Interviewer: The target is a VapC family toxin from a type II toxin-antitoxin system of Synechococcaceae: MKLLLDSHVLLWWWCCPALLSSKVQALLQALDQPVVVSAATLWELSRAVENGELPELAPVVWELPQLVLDEGFAILAIHAQHSLLAGQWHTRGKHPQPDAADRCLLAQAQSEGLSLVSSDLALRGHGVPVIW

The starting binder is a nanobody, numbered sequentially along its chain: EVQLVESGGGLVQPGGSLRLSCTTSTSISNILTMGWYRQAPGKQRELVASIFVTGIPNYADSMKGRFTISRDNARNTVFLEMNNLTTEDTAVYYCNAVNVLSFGDSEQYWGQGTQVTVSS

Predicted starting complex, target first:
């Protein structure tokens, strides 16, 4: 089993592990299973820094890739297949609606056979395993 | 609730040095960013230095080379070493801690402040 983190899980791992479920805390501490962070998450964090939603990360935004690696996680690149699947991701009639970054995570998880780690209800019901 | 206690302020002569300490009521391993701000009379509070949970420091441009921020996780303490002080460094220095709950949603905590006075 290979785990793909959403952006809140990575952020909480750094600042607020108590907000993670006990199951997720144990998975990230043990690292018995591969853990990856998407380049889409890095894009989302970088954009949030630029638009003022995450000023706390501004001093380290260019260090984020190394910070992820230092946790023992890997970085999952966005391939053309991921982009096309995300762009074609069908969400009509589903609520709540996943945003563009979430669609990329869903597409990557489907394409690479990953389990998403997330508390976000918008990611459920898309045929991808969601762990929480 | 995070309580912050500053210490190490005081009176020092120009060219002198001080080390400020900020001790927290919770583990600093669970705090995204800690930092030091200062406010001189009649001026706005300004960033002096901050340090990310992993140890990466950040300094205001005017402080580089004279001030060093560091952390000691075992003692739940963040330090600011201030060297070659001038009268322009006279201010109340505040410790700050920030955790982020979500994008655009953060919790900030402030200490009471410690006075630093640089005078002949």
């Amino acid at each position: 089993m290979k785990l793909l983190l959403d952006s809140h899980v990575l952020l909480w791992w750094w600042c607020c592990p108590a907000l993670l479920s006990s199951k997720v805390q144990a998975l990230l501490q043990a690292l018995d299973q591969p853990v990856v962070v998407s380049a889409a998450t890095l894009w989302e964090l970088s954009r949030a820094v630029e638009n003022g939603e995450l000023p706390e990360l501004a001093p380290v935004v260019w260090e984020l890739p190394q910070l992820v690696l230092d946790e023992g996680f890997a970085i999952l690149a966005i391939h053309a297949q991921h982009s096309l699947l995300a762009g074609q991701w069908h969400t009509r009639g589903k609520h709540p609606q996943p945003d563009a970054a979430d669609r990329c995570l869903l597409a990557q998880a489907q394409s690479e056979g990953l389990s998403l780690v997330s508390s976000d209800l918008a990611l459920r019901g898309h045929g991808v395993p969601v762990i929480w | 609730e995070v309580q912050l206690v500053e210490s190490g302020g005081g009176l020092v002569q120009p060219g002198g040095s001080l080390r400020l300490s900020c001790t927290t009521s919770t583990s600093i391993s669970n705090i995204l960013t800690m930092g030091w701000y200062r406010q001189a009379p009649g001026k706005q509070r300004e960033l002096v230095a901050s340090i990310f949970v992993t140890g990466i420091p950040n300094y205001a441009d005017s402080m580089k080379g004279r001030f060093t921020i560091s952390r000691d996780n075992a003692r739940n303490t963040v330090f600011l070493e201030m060297n070659n002080l001038t009268t322009e460094d006279t201010a109340v220095y505040y410790c700050n801690a920030v955790n982020v709950l979500s994008f655009g949603d953060s919790e900030q905590y402030w200490g009471q402040g410690t006075q630093v006075t640089v005078s002949s």

Where does it sit?

Designer: On a largely helical surface. Its CDR3 reaches the target's His8, Leu11, Leu45 and Leu54, while CDR2 lies across Trp14, Leu57, Val60 and Leu67. All structures and binding outcomes here are computed, not measured.

Interviewer: Each mutant swaps binder residues in the running best, initially the starting design. What about Asn99Arg/Phe103Ile, in CDR3?

Designer: Asn99 rests on the target's Cys15 and Cys16, and Phe103 on His8, Leu11, Glu44, Leu45, Ala48 and Leu54. Predicted binding is reduced, with no reliable pose. Losing the ring may matter, but so may adding a long, charged arginine.

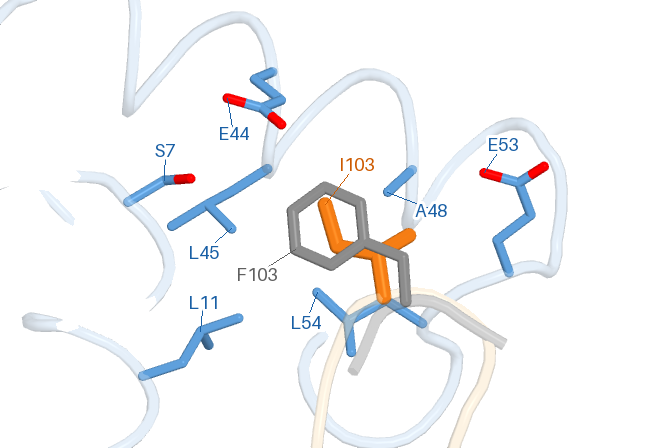
Phe103Ile near the target's Leu11, Leu45 and Leu54, with the old side chain gray, the new one orange and target residues blue. In every panel, a dashed line is a polar contact in that particular model; the text follows the consensus of the predictions, so the two can differ.

Interviewer: And Asn58Tyr/Asn99Arg?

Designer: Asn58, in CDR2, touches the target's Pro59, and Asn99 the cysteines. This mutant is predicted to bind more weakly and cannot be placed with confidence. Arginine again comes with another swap, so its own effect is unknown.

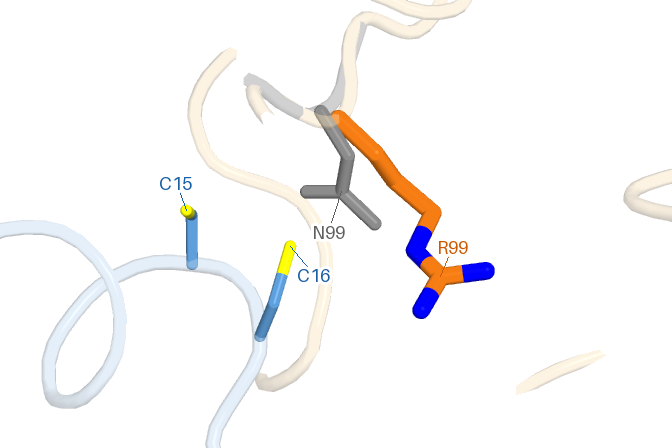
Asn99Arg beside the target's Cys15 and Cys16.

Interviewer: What does Ile56Val do?

Designer: Ile56, in CDR2, lies against the target's Val60, Glu63 and Leu67. Predicted binding is weaker, and the pose uncertain. Valine is a carbon shorter and may cover that mostly nonpolar patch less well.

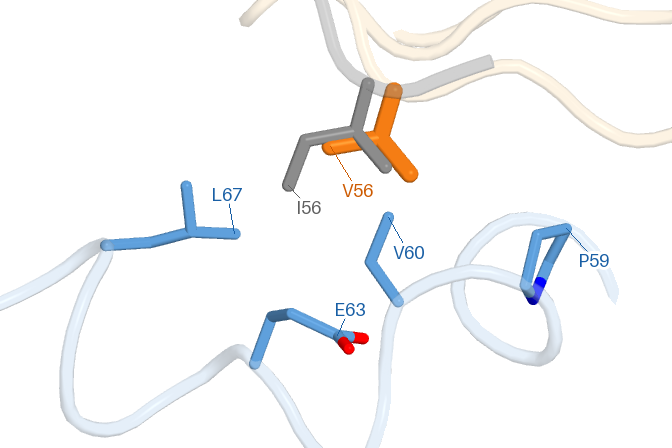
Ile56Val with the target's Val60, Glu63 and Leu67.

Interviewer: How about Asn58Tyr alone?

Designer: It replaces the asparagine on the target's Pro59, and the mutant is predicted to bind worse. No dependable pose emerges. Perhaps the larger ring fits poorly as this binder sits.

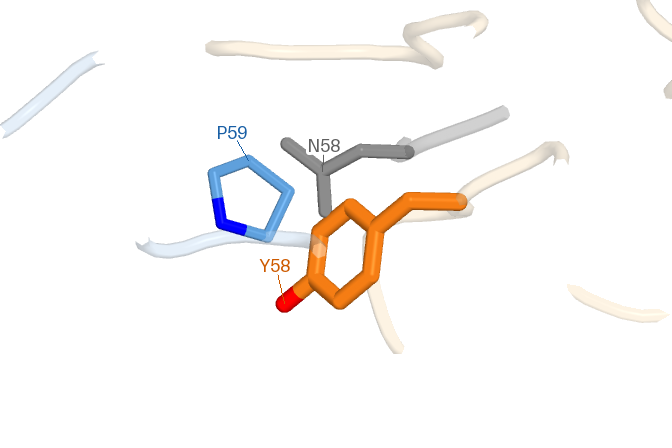
Asn58Tyr next to the target's Pro59.

Interviewer: And Leu101Val?

Designer: Leu101, in CDR3, makes a backbone hydrogen bond to the target's Trp12. The mutant is inferior by the score, with no trustworthy placement. Valine branches close to the backbone and might disturb the loop's shape.

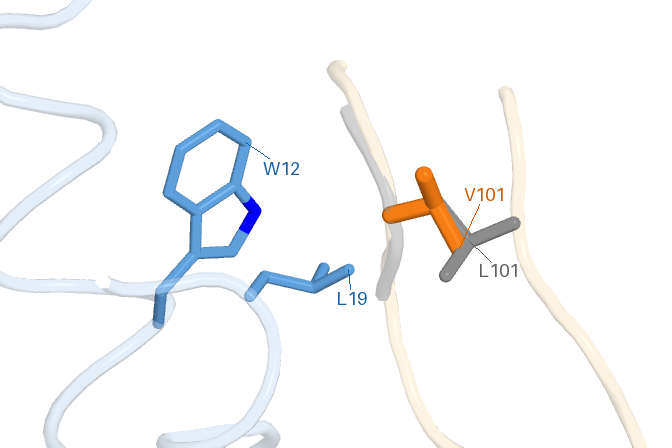
Leu101Val near the target's Trp12 and Leu19.

Interviewer: What happens with Leu32Gly/Gly104Ala?

Designer: Leu32, in CDR1, presses on the target's Cys15 and Leu57. Gly104, in CDR3, shares a backbone hydrogen bond with the target's Glu53. Predicted binding is greatly improved, and this becomes the running best.

Gly32 only grazes the target's Cys15 and Glu56, and Ala104 its Glu53 and Leu54. The binder's Phe52 and Val100 now reach Cys15, while Asn99 leaves it and Val100 leaves Leu54. Removing leucine may make room for neighbours, and alanine may stiffen CDR3, but neither swap can be credited separately.

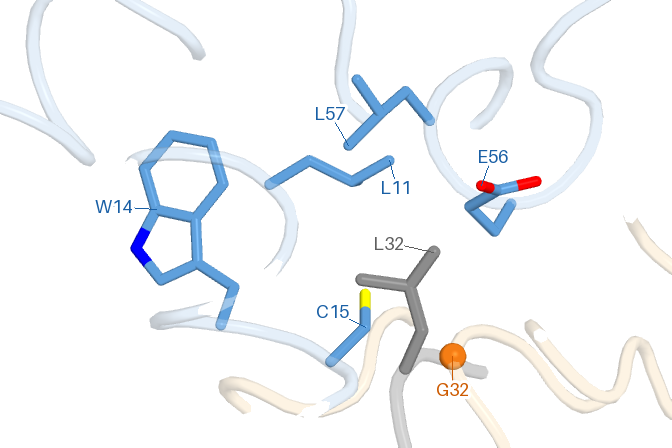
Leu32Gly with the target's Cys15, Glu56 and Leu57.

Interviewer: Building on that, Ser29Met?

Designer: Ser29, in CDR1, has no lasting contact with the target. Predicted binding is much weaker. Methionine makes no lasting contact either, so the contacts don't explain it.

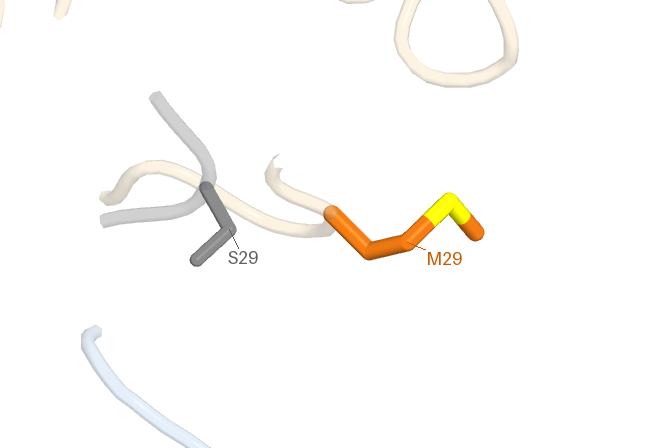
Ser29Met, with no target residue close enough to draw.

Interviewer: What about Ser102Leu?

Designer: Ser102, in CDR3, now just brushes the target's Leu11, Trp12 and Leu19. The mutant is predicted to bind far worse and has no convincing pose. Those neighbours are hydrophobic, but there may be too little room for leucine.

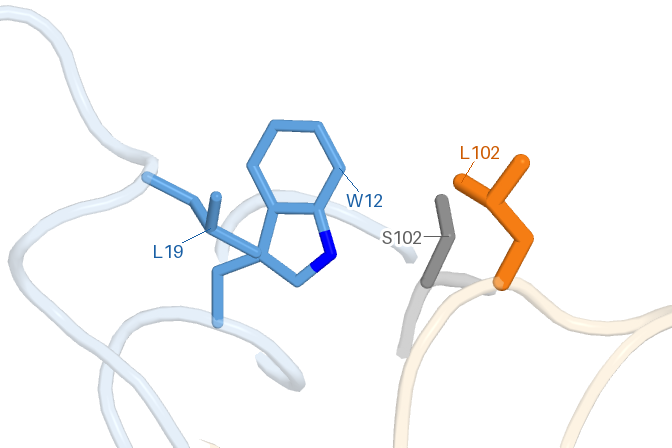
Ser102Leu near the target's Trp12 and Leu19.

Interviewer: And Val53Ile?

Designer: Val53, in CDR2, sits against the target's Trp14. Predicted binding is sharply reduced, leaving the placement unclear. Isoleucine adds just a carbon, which suggests a tight space.

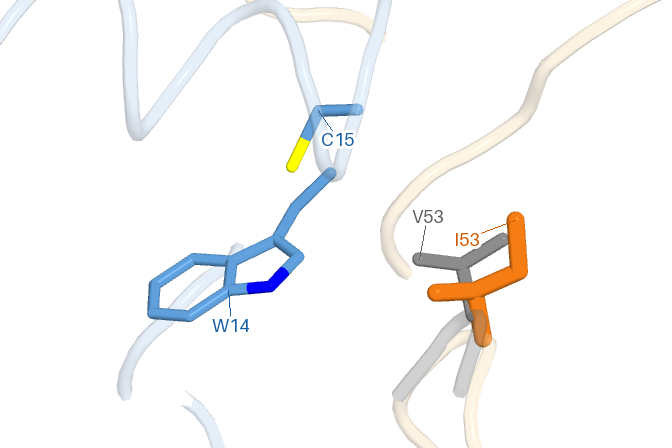
Val53Ile beside the target's Trp14 and Cys15.

Interviewer: How does Asn30Val/Phe52Asn fare?

Designer: Asn30, in CDR1, touches the target's Cys16. Phe52, in CDR2, spans Trp14, Cys15, Glu56, Leu57, Val60 and Leu67. This pair is far inferior by the score and yields no reliable pose. A small amide probably cannot replace a ring on that largely greasy surface, though Val30 may contribute.

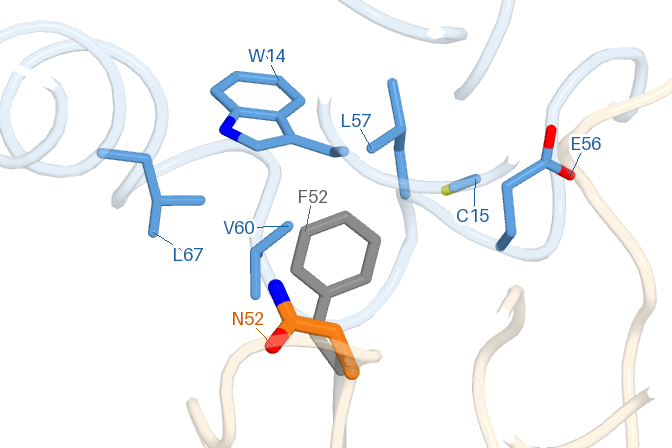
Phe52Asn overlaid on the earlier pose, with the target's Trp14, Leu57, Val60 and Leu67.

Interviewer: What does Phe103Trp do?

Designer: Phe103 now nestles among the target's Ser7, His8, Leu11, Leu45 and Leu54. Predicted binding is essentially unchanged, so phenylalanine stays. Tryptophan meets the same residues, suggesting that the pocket accepts a bigger ring without rewarding it.

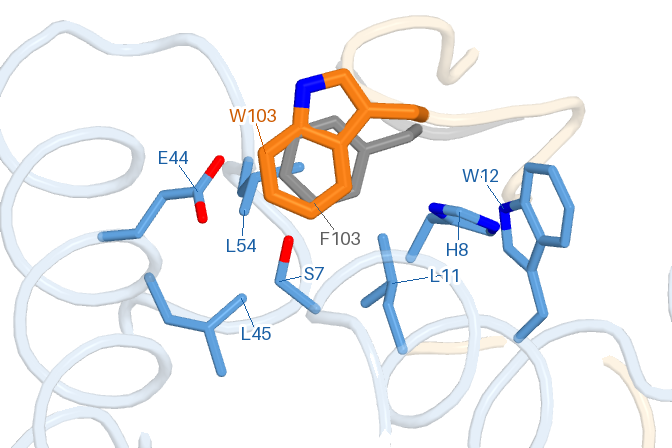
Phe103Trp among the target's His8, Leu11, Leu45 and Leu54.

Interviewer: And Thr54Ser/Phe103His?

Designer: Thr54, in CDR2, contacts the target's Leu67, and Phe103 occupies that leucine-lined pocket. The mutant is predicted to bind much more weakly.

The pose shifts. His103 meets the target's His8 and Trp12 but none of the leucines, and Ser54 only skims Trp13 and Trp14. The binder's Val53 moves from Trp14 to Cys15, and its Ile56 loses Val60. Histidine may be too polar for the pocket, although the serine could share the blame.

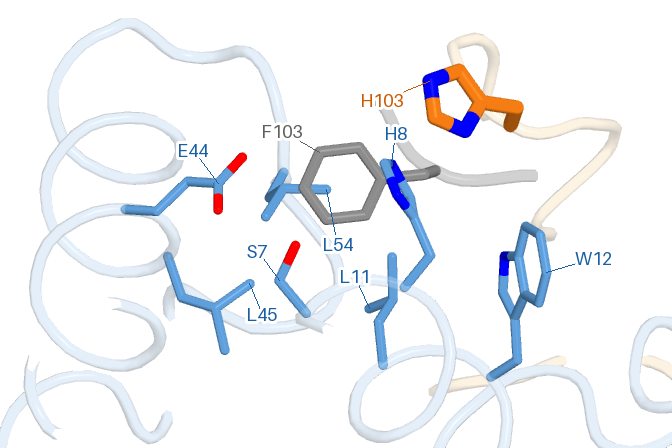
Phe103His with the target's His8, Trp12 and Leu45.

Interviewer: What about Phe52Tyr/Asn58Met?

Designer: Phe52 covers the patch around the target's Trp14 and Leu57, and Asn58 touches Pro59. Predicted binding is far weaker, with the pose unresolved. Burying tyrosine's hydroxyl could be costly, but methionine's effect can't be separated out.

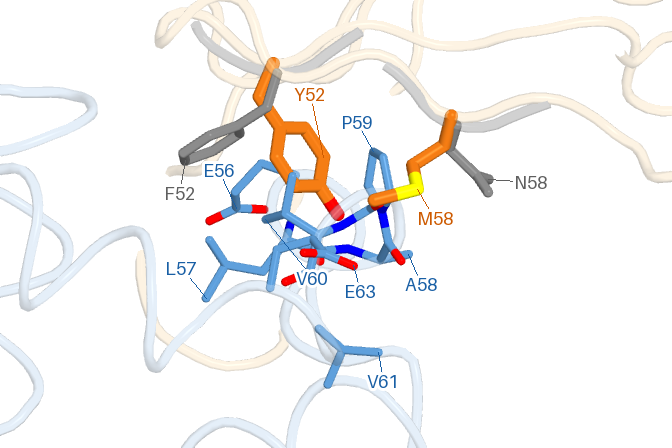
Phe52Tyr/Asn58Met overlaid on the earlier pose, near the target's Leu57, Pro59 and Val60.

Interviewer: And Phe103Ala?

Designer: That removes the ring lying against the target's Leu11, Leu45 and Leu54. Predicted binding is greatly reduced, and no credible pose remains. A methyl group presumably leaves the pocket empty, which points to this ring as an anchor.

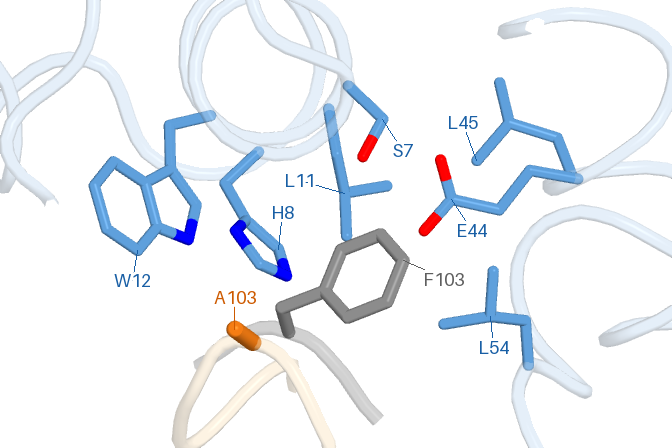
Phe103Ala among the target's Leu11, Leu45 and Leu54.

Interviewer: What does Asn58Tyr do with Gly32 and Ala104 in place?

Designer: Asn58 still touches the target's Pro59. Here the mutant is predicted to bind more tightly, and it becomes the running best.

Tyr58 lies on the target's Val60 and Glu63, and the binder's framework Leu47 picks up Pro59. The binder's Thr54 leaves Leu67 and hydrogen-bonds to the backbone of Trp14, Val53 trades Trp14 for Cys15, and Ile56 loses Val60. The ring probably covers this surface better than asparagine. The same swap weakened predicted binding in the starting design, so its value appears to depend on the earlier pair.

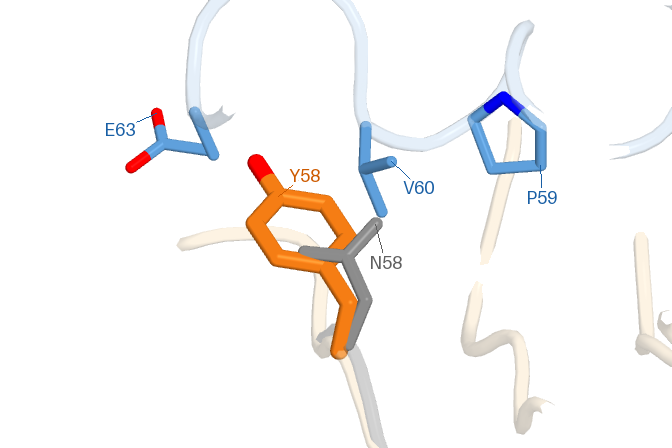
Asn58Tyr by the target's Pro59, Val60 and Glu63, with the old binder overlaid on the new pose.

Interviewer: From there, Thr33Tyr/Val53Leu?

Designer: Thr33, in CDR1, rests on the target's Glu56 and hydrogen-bonds to its backbone, while Val53 touches Cys15. The mutant is predicted to bind much worse.

Tyr33 keeps the bond and adds the target's Cys15, but the pose moves and Leu53 lands on Pro17. The binder's Phe52 loses Cys15, and its Thr54 gives up the Trp14 bond for Trp13 and Glu71. Extra bulk at either position may push CDR2 out of place.

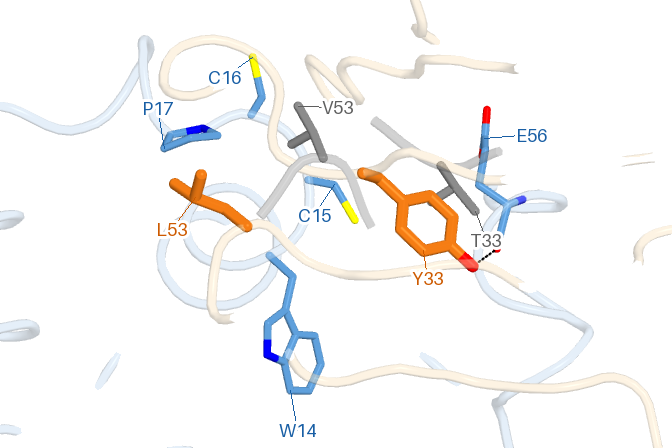
Thr33Tyr/Val53Leu near the target's Cys15, Pro17 and Glu56.

Interviewer: How about Phe52Glu/Tyr58Asn?

Designer: Phe52 lies on the target's Trp14, Cys15 and Leu57, and Tyr58 on Val60 and Glu63. Predicted binding is much weaker, without a dependable pose. The pair undoes the tyrosine gain and puts a charge against a hydrophobic patch, and both probably hurt.

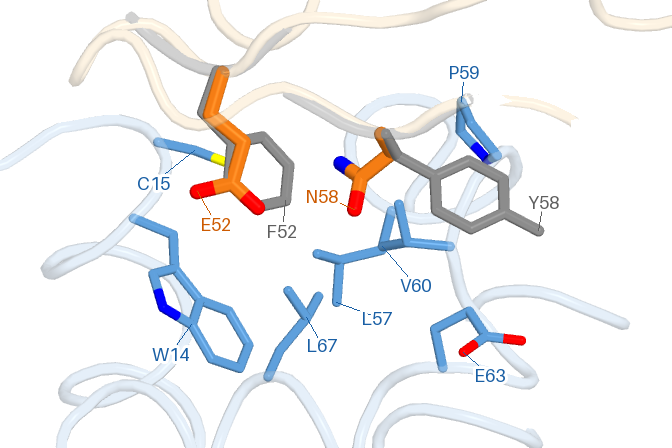
Phe52Glu/Tyr58Asn overlaid on the earlier pose, with the target's Trp14, Leu57, Val60 and Glu63.

Interviewer: And Tyr58Ile/Leu101Phe?

Designer: Tyr58 covers the target's Val60 and Glu63, while Leu101 hardly reaches Leu19. The mutant is inferior by the score. Ile58 keeps tyrosine's partners and adds the target's Leu67, Phe101 still only brushes Leu19, and the binder's Ser106 loses Pro55. That loss may matter, but the contacts don't settle which swap is responsible.

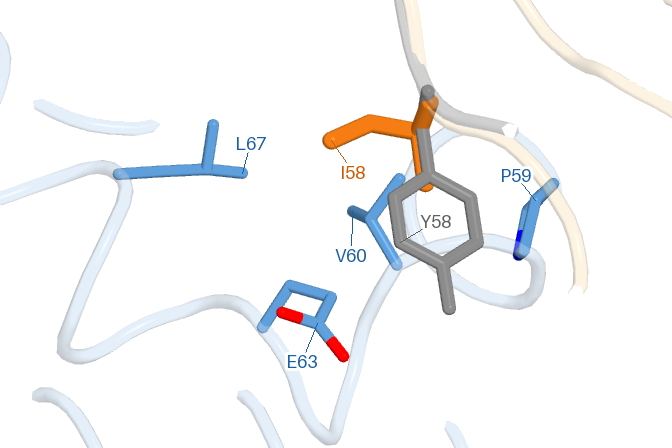
Tyr58Ile with the target's Val60, Glu63 and Leu67.

Interviewer: Which design comes out best overall?

Designer: The one carrying Leu32Gly/Asn58Tyr/Gly104Ala. It is predicted to bind far more tightly than the start, with a confidently modelled interface.

Its sequence is: EVQLVESGGGLVQPGGSLRLSCTTSTSISNIGTMGWYRQAPGKQRELVASIFVTGIPYYADSMKGRFTISRDNARNTVFLEMNNLTTEDTAVYYCNAVNVLSFADSEQYWGQGTQVTVSS

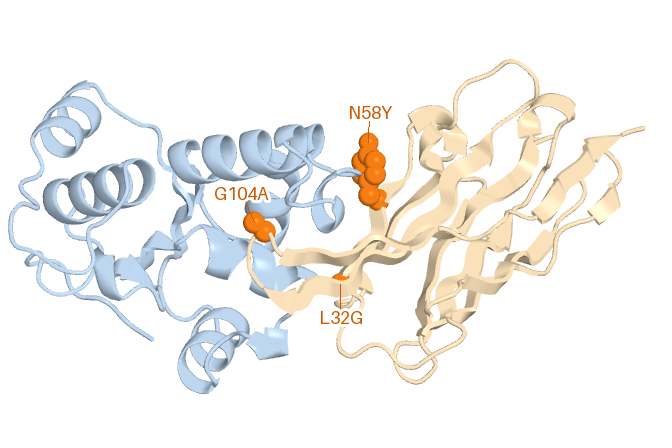
The final complex, with the target pale blue, the binder pale orange and side chains that differ from the start as orange spheres.

Interviewer: So what does this target want from a binder?

Designer: The predictions favor a large hydrophobic ring at binder position 103, phenylalanine or tryptophan, in the pocket formed by the target's Ser7, His8, Leu11, Leu45 and Leu54. They favor keeping Phe52 on the target's Trp14, Cys15 and Leu57, although its replacements all came with other swaps. Gly32 and Ala104 are favored as a pair, and with them Tyr58 over the target's Val60 and Glu63.

Around those rings, the binder's Thr33 and Ser106 hydrogen-bond to the target's Glu56, and Thr54 to the backbone of Trp14. The binder's Val98 and Val100 also lie against Glu56, and Leu47 and Ser50 against Pro59.

The predictions disfavor shrinking the ring at 103, enlarging Val53 or Ser102, and methionine at 29. In the starting design, they also disfavor valine at 56 or 101. More tentatively, they argue against polar replacements at 52 or 103, arginine at 99 and extra bulk at 33.